# Reading the interface between a minibinder and a bacterial SET domain protein

The target is a bacterial SET domain-containing protein, from a family best known for lysine methylation. Its binding site combines an exposed strand edge, a partly hydrophobic sheet surface and an acidic loop.

Target sequence: MSPRFVTRSSSIHGKGVFAAVDIPAEEILIEYSGKRITSQQAERLHGNNSETGHTFLFSVNEKFLIDGNTGGNSSRWFNHSCAPNCQAQVHVNINGDERKDKVLIESLRPIRAGEELTYDYGLDLPPPHSKRLKKIWECRCGAKNCTGTLLKPRKPAAKKGAAKTSVRKTKA

Starting binder, 83 residues: MKIVIYFVSKSGLRIIVRIEDGKLKVKLAKGEEVPADPSKIKRIIRYFERGEILKLVKFVDEILKENLGVNFEIDSIRVRVTN

Backbone model:
């Protein structure tokens, strides 16, 4: 069976995942797999990822995250893009069991073989976004709408809370 | 308006229900899309809009039985709407 994806060096950042075949729009590509942990466990295990510019944590819901660094798959190597060809979205458990919610990556459009597969990480760190923080979370995706950073613009005082470096669902 | 509903069964089988241009289509994993009765579109949309997930799953199970002769244990759902 031929794999649909290949992980290799990326011009965006470090490793990346690339389409090995043409992929139709609106297909489920891969589950973001890894160890399921609570928000409290994530804080204790991974410290302050916002200062290192790296994250394999994906926020599933209010209570749980997936740590892609432990028992994960190639989905942890999908890079961010400001104009992505994929999206990572939560599929809810039909019985409301939040422990069973899944994160699946879906194609947004037809993707040709050789394209890098990307999604919008949705990093929402509280302002102000200093030059130092924007450098840590620098974006080199090349999209026309790219601001040079993965950090989402955010109005001051919109919400108060601790900074999170986990990937989360984006809204269209 | 286009609506795509993704179901994943407990065994990991992926089911795609697509509503577009007044047509209702269903497919399994990498299978061909099969047209289904478009008169059922309004109930699908109503269940989704009201958050009646278990009713939506049961109704789609009926559609799958009628059109594909199969029955699944659905585990998770996602609804995608685009204009």
């Amino acid at each position: 069976m031929s794999p649909r994806f290949v992980t290799r060096s990326s011009s965006i950042h470090g490793k990346g995942v690339f389409a090995a075949v043409d992929i139709p729009a609106e297909e489920i590509l891969i589950e973001y797999s890894g160890k399921r942990i609570t928000s409290q466990q994530a804080e204790r295990l991974h410290g302050n990822n916002s200062e290192t510019g790296h994250t394999f944590l994906f926020s599933v819901n209010e209570k749980f995250l997936i740590d892609g660094n432990t028992g994960g798959n190639s989905s942890r190597w999908f890079n961010h893009s400001c104009a992505p060809n994929c999206q990572a979205q939560v599929h809810v458990n039909i019985n409301g069991d939040e422990r069973k919610d899944k994160v699946l990556i879906e194609s947004l459009r037809p993707i040709r073989a050789g394209e890098e597969l990307t999604y919008d990480y949705g990093l929402d760190l509280p302002p102000p976004h200093s030059k130092r923080l924007k450098k840590i979370w620098e974006c080199r995706c090349g999209a026309k709408n790219c601001t040079g950073t993965l950090l989402k613009p955010r109005k001051p005082a919109a919400k108060k809370g601790a900074a999170k470096t986990s990937v989360r669902k984006t809204k269209a | 308006m286009k609506i795509v509903i993704y179901f994943v069964s407990k065994s990991g089988l992926r089911i795609i229900v697509r509503i577009e241009d007044g047509k209702l289509k269903v497919k399994l994993a990498k299978g061909e899309e099969v047209p289904a009765d478009p008169s059922k579109i309004k109930r699908i949309i109503r269940y989704f809009e009201r958050g009646e997930i278990l009713k939506l799953v049961k109704f789609v199970d009926e559609i799958l039985k009628e059109n594909l002769g199969v029955n699944f244990e659905i585990d998770s759902i996602r609804v995608r709407v685009t204009n």

All structures and binding effects described here are computational predictions, not measurements.

At the start, the binder's fourth strand pairs with the target backbone at Val92 and Ile94, while its second helix covers the Ile94 side chain. Binder Tyr6 and Arg78 lie against target His91 and Glu106, and Tyr6 also reaches Ile28. Binder Lys2, Arg18 and Lys27 face Glu26 and Glu27 of the acidic loop. Each variant is compared with the parent sequence, meaning the best design up to that point.

## 1. V8F and R78P

Together, V8F and R78P give a predicted loss. In the parent, binder Val8 sits at the fringe of target Ile28, His91, Lys102 and Leu104, while Arg78 lies across Gln89 and His91 and forms a salt bridge with Glu106. The variant cannot be placed reliably. Phenylalanine may crowd the sheet, and proline removes a charge and suits strands poorly, but their effects are not separated here.

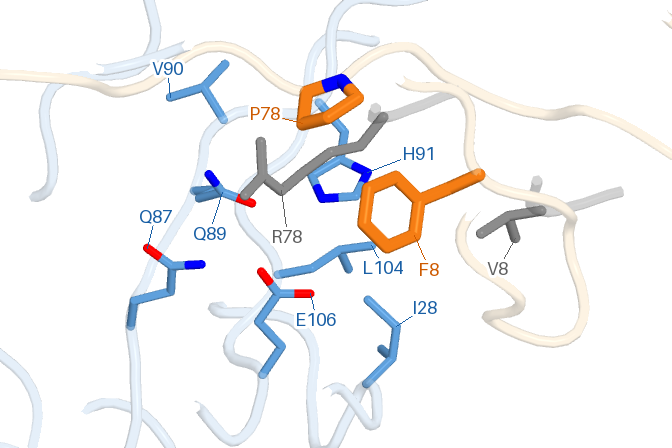
V8F and R78P near target Ile28, Gln89, His91 and Glu106, with old side chains gray, new ones orange and target residues blue. Dashes in these pictures mark polar contacts in a single prediction; some don't hold up in repeat predictions, and the text doesn't count them.

## 2. I77V

I77V leaves predicted binding essentially unchanged, and the parent sequence stays. Binder Ile77 makes a backbone hydrogen bond with target Val92 and rests against Ile94. Valine keeps the hydrogen bond but gives up the packing, which suggests that strand pairing matters more here than the extra methyl group.

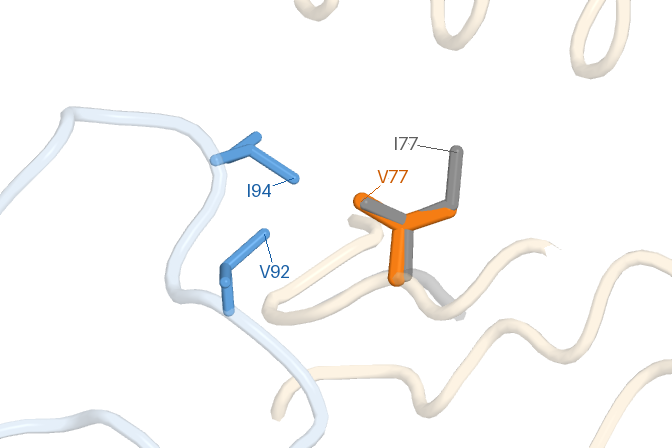
I77V beside target Val92 and Ile94.

## 3. V8D and R18N

The variant carrying V8D and R18N is predicted to bind worse. It yields no trustworthy complex, so any explanation rests on the parent. Aspartate at binder position 8 would bring a charge close to hydrophobic target Ile28 and Leu104, and neutral asparagine cannot reproduce the salt bridge from Arg18 to target Glu26. Either could contribute.

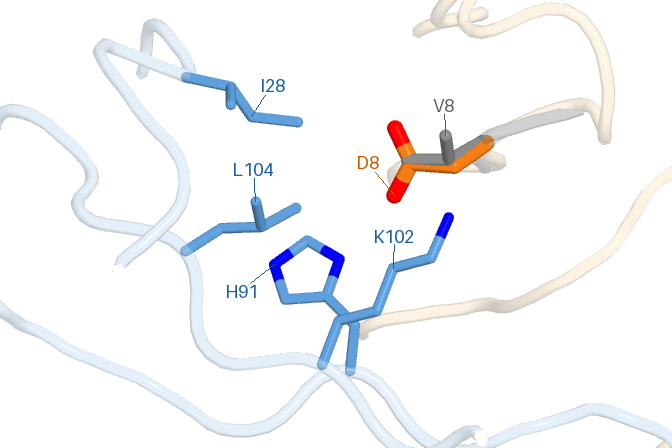
V8D, laid onto the parent's pose, near target Ile28, His91, Lys102 and Leu104.

## 4. I53K and V57L

The pair I53K and V57L is disfavored by the calculation. Both positions lie on the binder's second helix, where they join Leu54 around target Ile94. Lysine would put a charge into this hydrophobic cluster and leucine would alter its shape, but the variant's placement is too uncertain to show which matters.

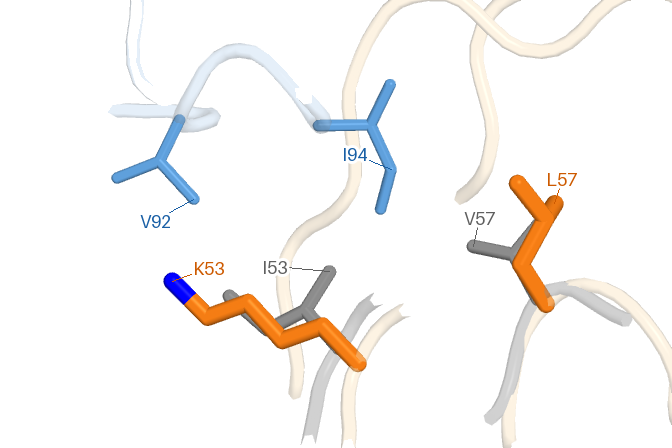
I53K and V57L beside target Val92 and Ile94.

## 5. K30G

K30G brings a large predicted gain and enters the parent sequence. Lys30, in a binder loop, has no persistent partner on the target, whereas Gly30 makes a backbone hydrogen bond to target Glu27. Elsewhere, binder Val8 settles against target Lys102 and Leu104, and binder Ile16 against Glu27.

Glycine can adopt backbone conformations that are costly for other residues. A plausible reading is that the loop can now approach Glu27, letting the neighboring sheet sit closer too.

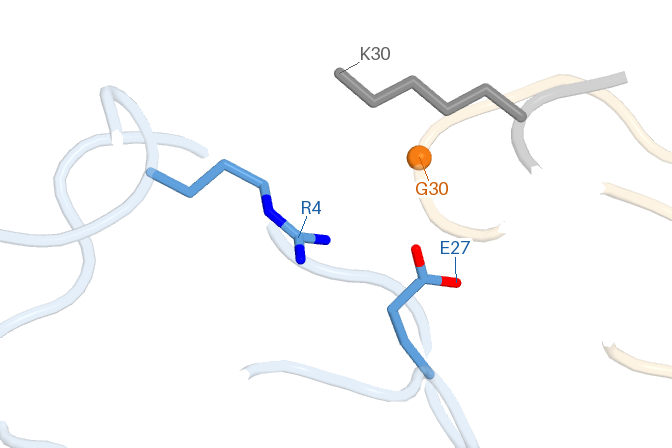
K30G near target Arg4 and Glu27.

## 6. I15A

I15A is expected to enhance affinity and is carried forward. On the binder's second strand, isoleucine and alanine alike only graze target Ile28, and the one other difference is that binder Lys2 stops packing against target Glu26. The contacts do not explain this gain.

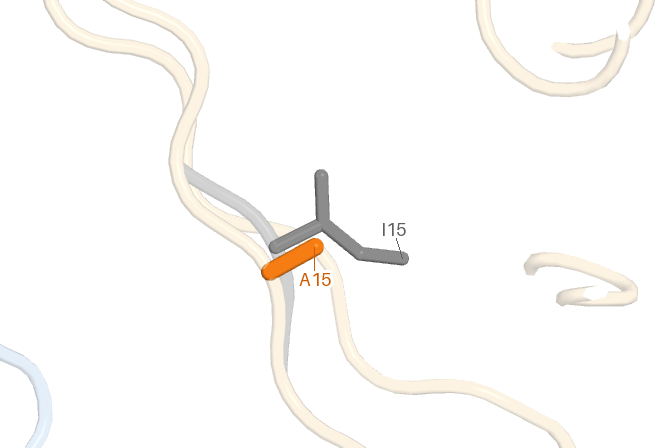
I15A, with no target residue close enough to be drawn.

## 7. F7V

F7V makes a poorer predicted binder. This first-strand position has only marginal contact with target Ile28 before or after, yet binder Ile53 loses its packing against target Ile94. The phenyl ring may support the binder's own fold and so help position the helix.

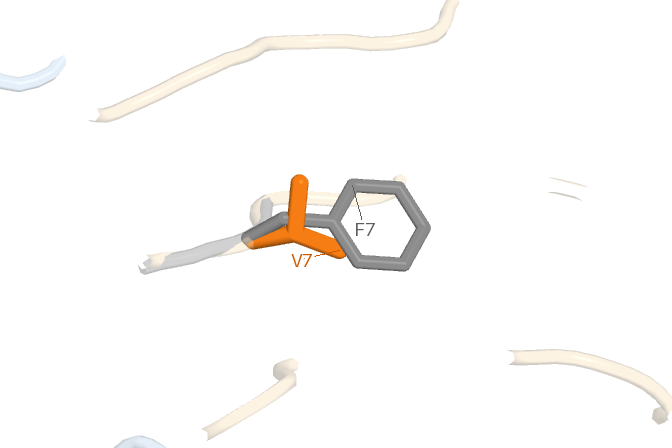
F7V, with no target residue within drawing range.

## 8. F7R and I16M

Combining F7R with I16M produces a large predicted loss. Binder Ile16 lies against target Glu27 and Ile28 in the parent, and no dependable arrangement emerges for the variant. A charged replacement for Phe7 could disturb the fold, in keeping with the F7V result, though flexible methionine may also fit less well than isoleucine.

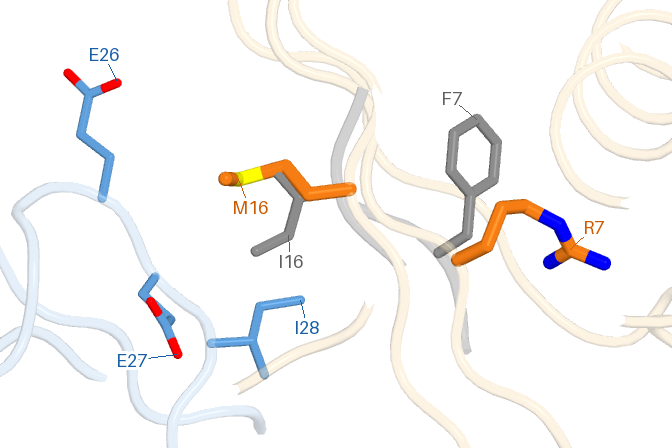
F7R and I16M with target Glu26, Glu27 and Ile28.

## 9. R50K and R78Y

With R50K and R78Y, the design is predicted to bind much worse. Position 50, on the binder's first helix, makes no lasting target contact with either side chain. Tyr78 still covers target Gln89 and His91 but loses both the packing and the salt bridge with Glu106. Binder Ile16 also leaves target Glu27, and binder Arg14 moves away from target Arg4. The missing salt bridge is the likeliest cause, although R50K cannot be excluded.

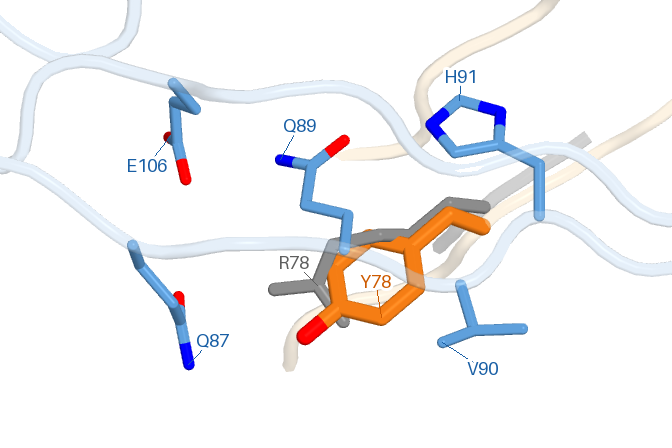
R78Y over target Gln89, His91 and Glu106.

## 10. R78P

On its own, R78P is expected to reduce affinity sharply. The complex is no longer well defined. Proline cannot replace arginine's reach across target Gln89, His91 and Glu106, and its ring probably distorts the binder strand that pairs with the target. This mutation could account for the loss in variant 1, but it leaves the effect of V8F unknown.

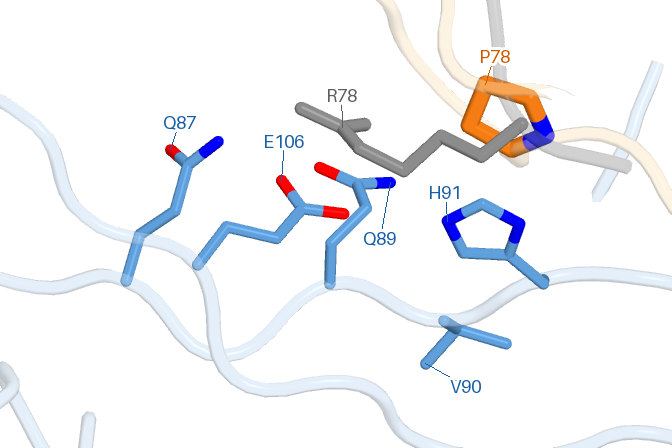
R78P opposite target Gln89, Val90, His91 and Glu106.

## 11. R14L and L54R

The calculation strongly disfavors R14L with L54R. Binder Arg14 lies on target Ile28 and Leu104, close to the like charge of target Arg4; Leu14 removes that repulsion but here packs only against Ile28. On the helix, Arg54 trades leucine's contact with target Ile94 for a hydrogen bond to Asn95. Both positions give up hydrophobic packing, so this variant alone cannot assign the loss.

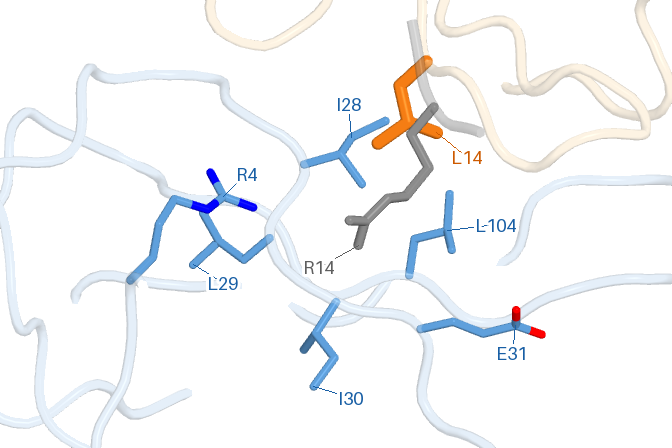
R14L among target Arg4, Ile28, Ile30 and Leu104.

## 12. R18L

A large predicted loss follows from R18L. Arg18, on the binder's second strand, forms a salt bridge with target Glu26, while leucine finds no stable partner. Binder Val4 gains some packing against Glu26, evidently without compensating. Because the mutation stands alone, it is good evidence that the acidic loop favors a positive side chain here.

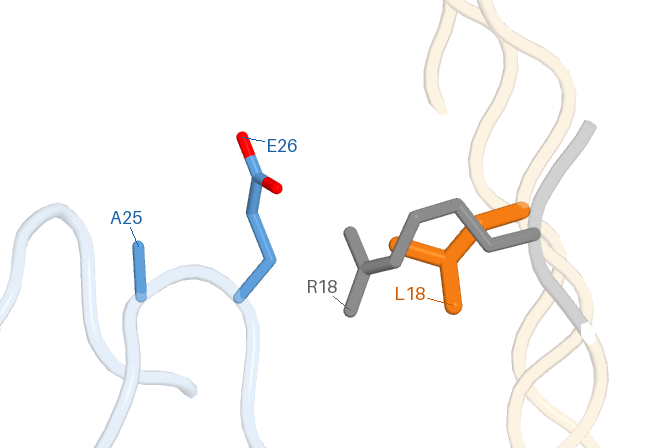
R18L beside target Ala25 and Glu26.

## 13. K27G and D75F

K27G plus D75F makes a far poorer predicted binder. In the parent, binder Lys27 pairs with target Glu27. Binder Asp75 hydrogen bonds to target Asn93, pairs its backbone with Ile94 and forms a salt bridge with Lys102. The variant has no credible bound position, perhaps because it removes complementary charges from separate parts of the interface at once.

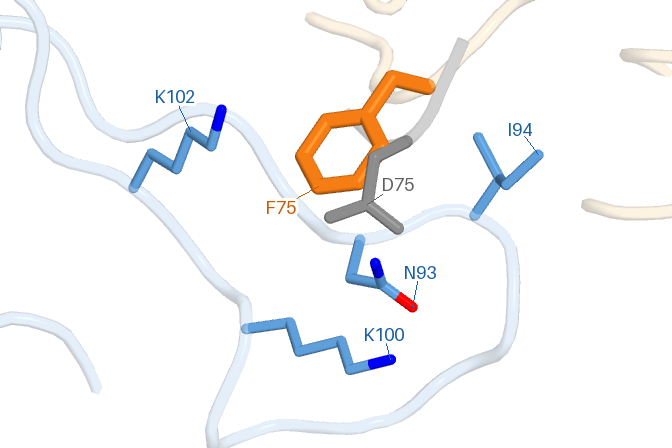
D75F near target Asn93, Ile94, Lys100 and Lys102.

## 14. R78K

R78K is predicted to bind much worse. Lysine stays against target Gln89 and His91 and hydrogen bonds to Gln89, but it no longer engages Glu106. Binder Tyr6 also loses its hydrogen bond to the target Glu26 backbone, and binder Ile16 its packing against Glu27.

Positive charge alone therefore seems insufficient. Neither lysine, tyrosine nor proline reproduces the link to Glu106, which probably depends on arginine's length and broad guanidinium group.

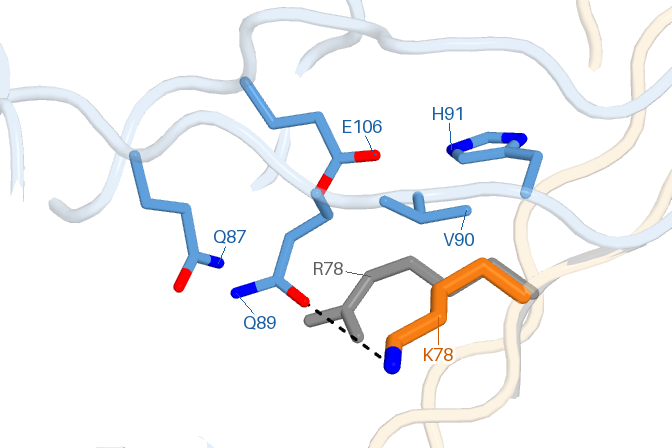
R78K alongside target Gln89, His91 and Glu106.

## 15. R14L

R14L alone is about neutral in the calculation and is not retained. Leucine keeps the packing against target Ile28 and Leu104 and removes the charge near Arg4, while binder Arg80 gains contact with target Glu26. Arginine thus looks dispensable at position 14, though removing its charge brings no clear benefit.

Variant 11 has the same parent, so its loss now points to L54R, at least in combination with Leu14, and to the value of hydrophobic cover over target Ile94.

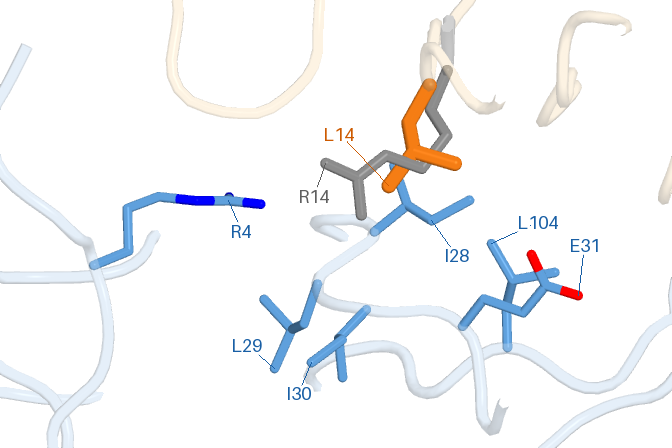
R14L facing target Arg4, Ile28, Ile30 and Leu104.

## 16. Y6H and R80N

Y6H with R80N is expected to reduce affinity greatly. Binder His6 keeps the hydrogen bond to the target Glu26 backbone and the packing against Ile28, His91 and Glu106. It adds a hydrogen bond to Glu106 but no longer packs against Glu26. Position 80 is peripheral with either residue, and binder Arg78 loses its packing against Glu106. Histidine may disturb the arrangement around that glutamate, or the loss of positive charge at position 80 may matter near so acidic a surface.

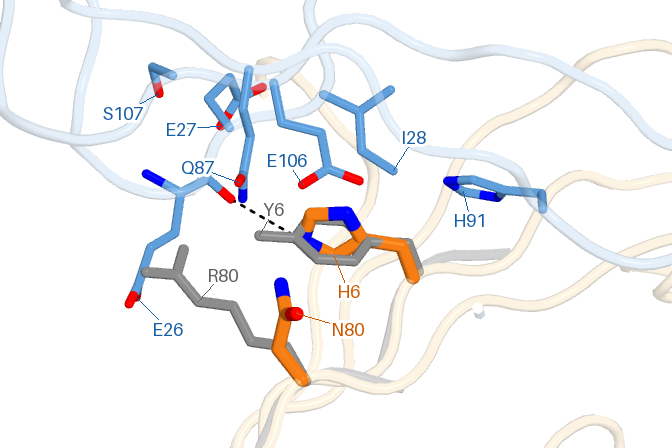
Y6H and R80N near target Glu26, Ile28, His91 and Glu106.

## 17. R14F and R80K

R14F and R80K together give a predicted gain, and both are kept. Binder Phe14 removes the charge near target Arg4 and extends the packing from Ile28 and Leu104 to Ile30, which leucine does not reach. Lys80 forms a salt bridge with target Glu26, which Arg80 only brushes in the parent. Either mutation could supply the gain.

The Tyr6 hydrogen bond to target Glu26 and the Ile16 packing against Glu27 both disappear, suggesting that neither is essential.

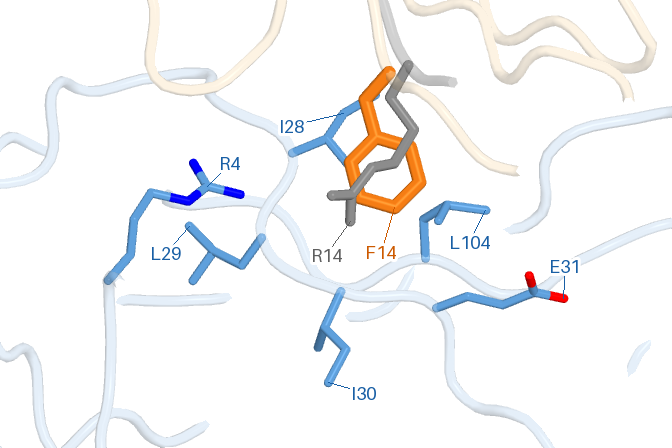
R14F against target Ile28, Ile30 and Leu104, with Arg4 nearby.

## The resulting design and what the target wants

Variant 17 is the best design overall. It carries R14F, I15A, K30G and R80K, and is predicted to bind far better than the start.

Final sequence: MKIVIYFVSKSGLFAIVRIEDGKLKVKLAGGEEVPADPSKIKRIIRYFERGEILKLVKFVDEILKENLGVNFEIDSIRVKVTN

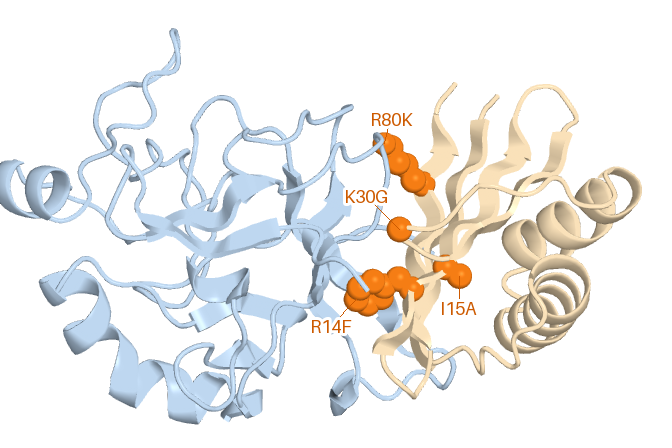
The whole final complex, with the target pale blue, the binder pale orange and side chains that differ from the start shown as orange spheres.

The predictions favor a binder that extends the target's sheet, pairing the backbone of positions 75 and 77 with target Ile94 and Val92. Isoleucine or valine serves at 77, while Asp75 adds a salt bridge to target Lys102. On the same strand, arginine is preferred at 78 over every replacement tried, probably because it spans target Gln89 and His91 to reach Glu106.

Nonpolar target surfaces call for hydrophobic or aromatic partners. Binder Ile53, Leu54 and Val57 surround target Ile94, while Tyr6, Val8 and Phe14 cover the patch around target Ile28, Ile30, His91 and Leu104. The acidic loop is best matched by positive side chains, with binder Lys2, Arg18 and Lys80 at Glu26 and Lys27 at Glu27. Binder position 30 is the exception, where glycine and its backbone hydrogen bond are strongly favored over lysine. Away from the main contacts, the calculation prefers phenylalanine at 7 and alanine at 15.

The predictions argue against proline in the pairing strand, charged residues in the cluster around target Ile94, and mutations that give up the salt bridges of binder Arg18 or Arg78.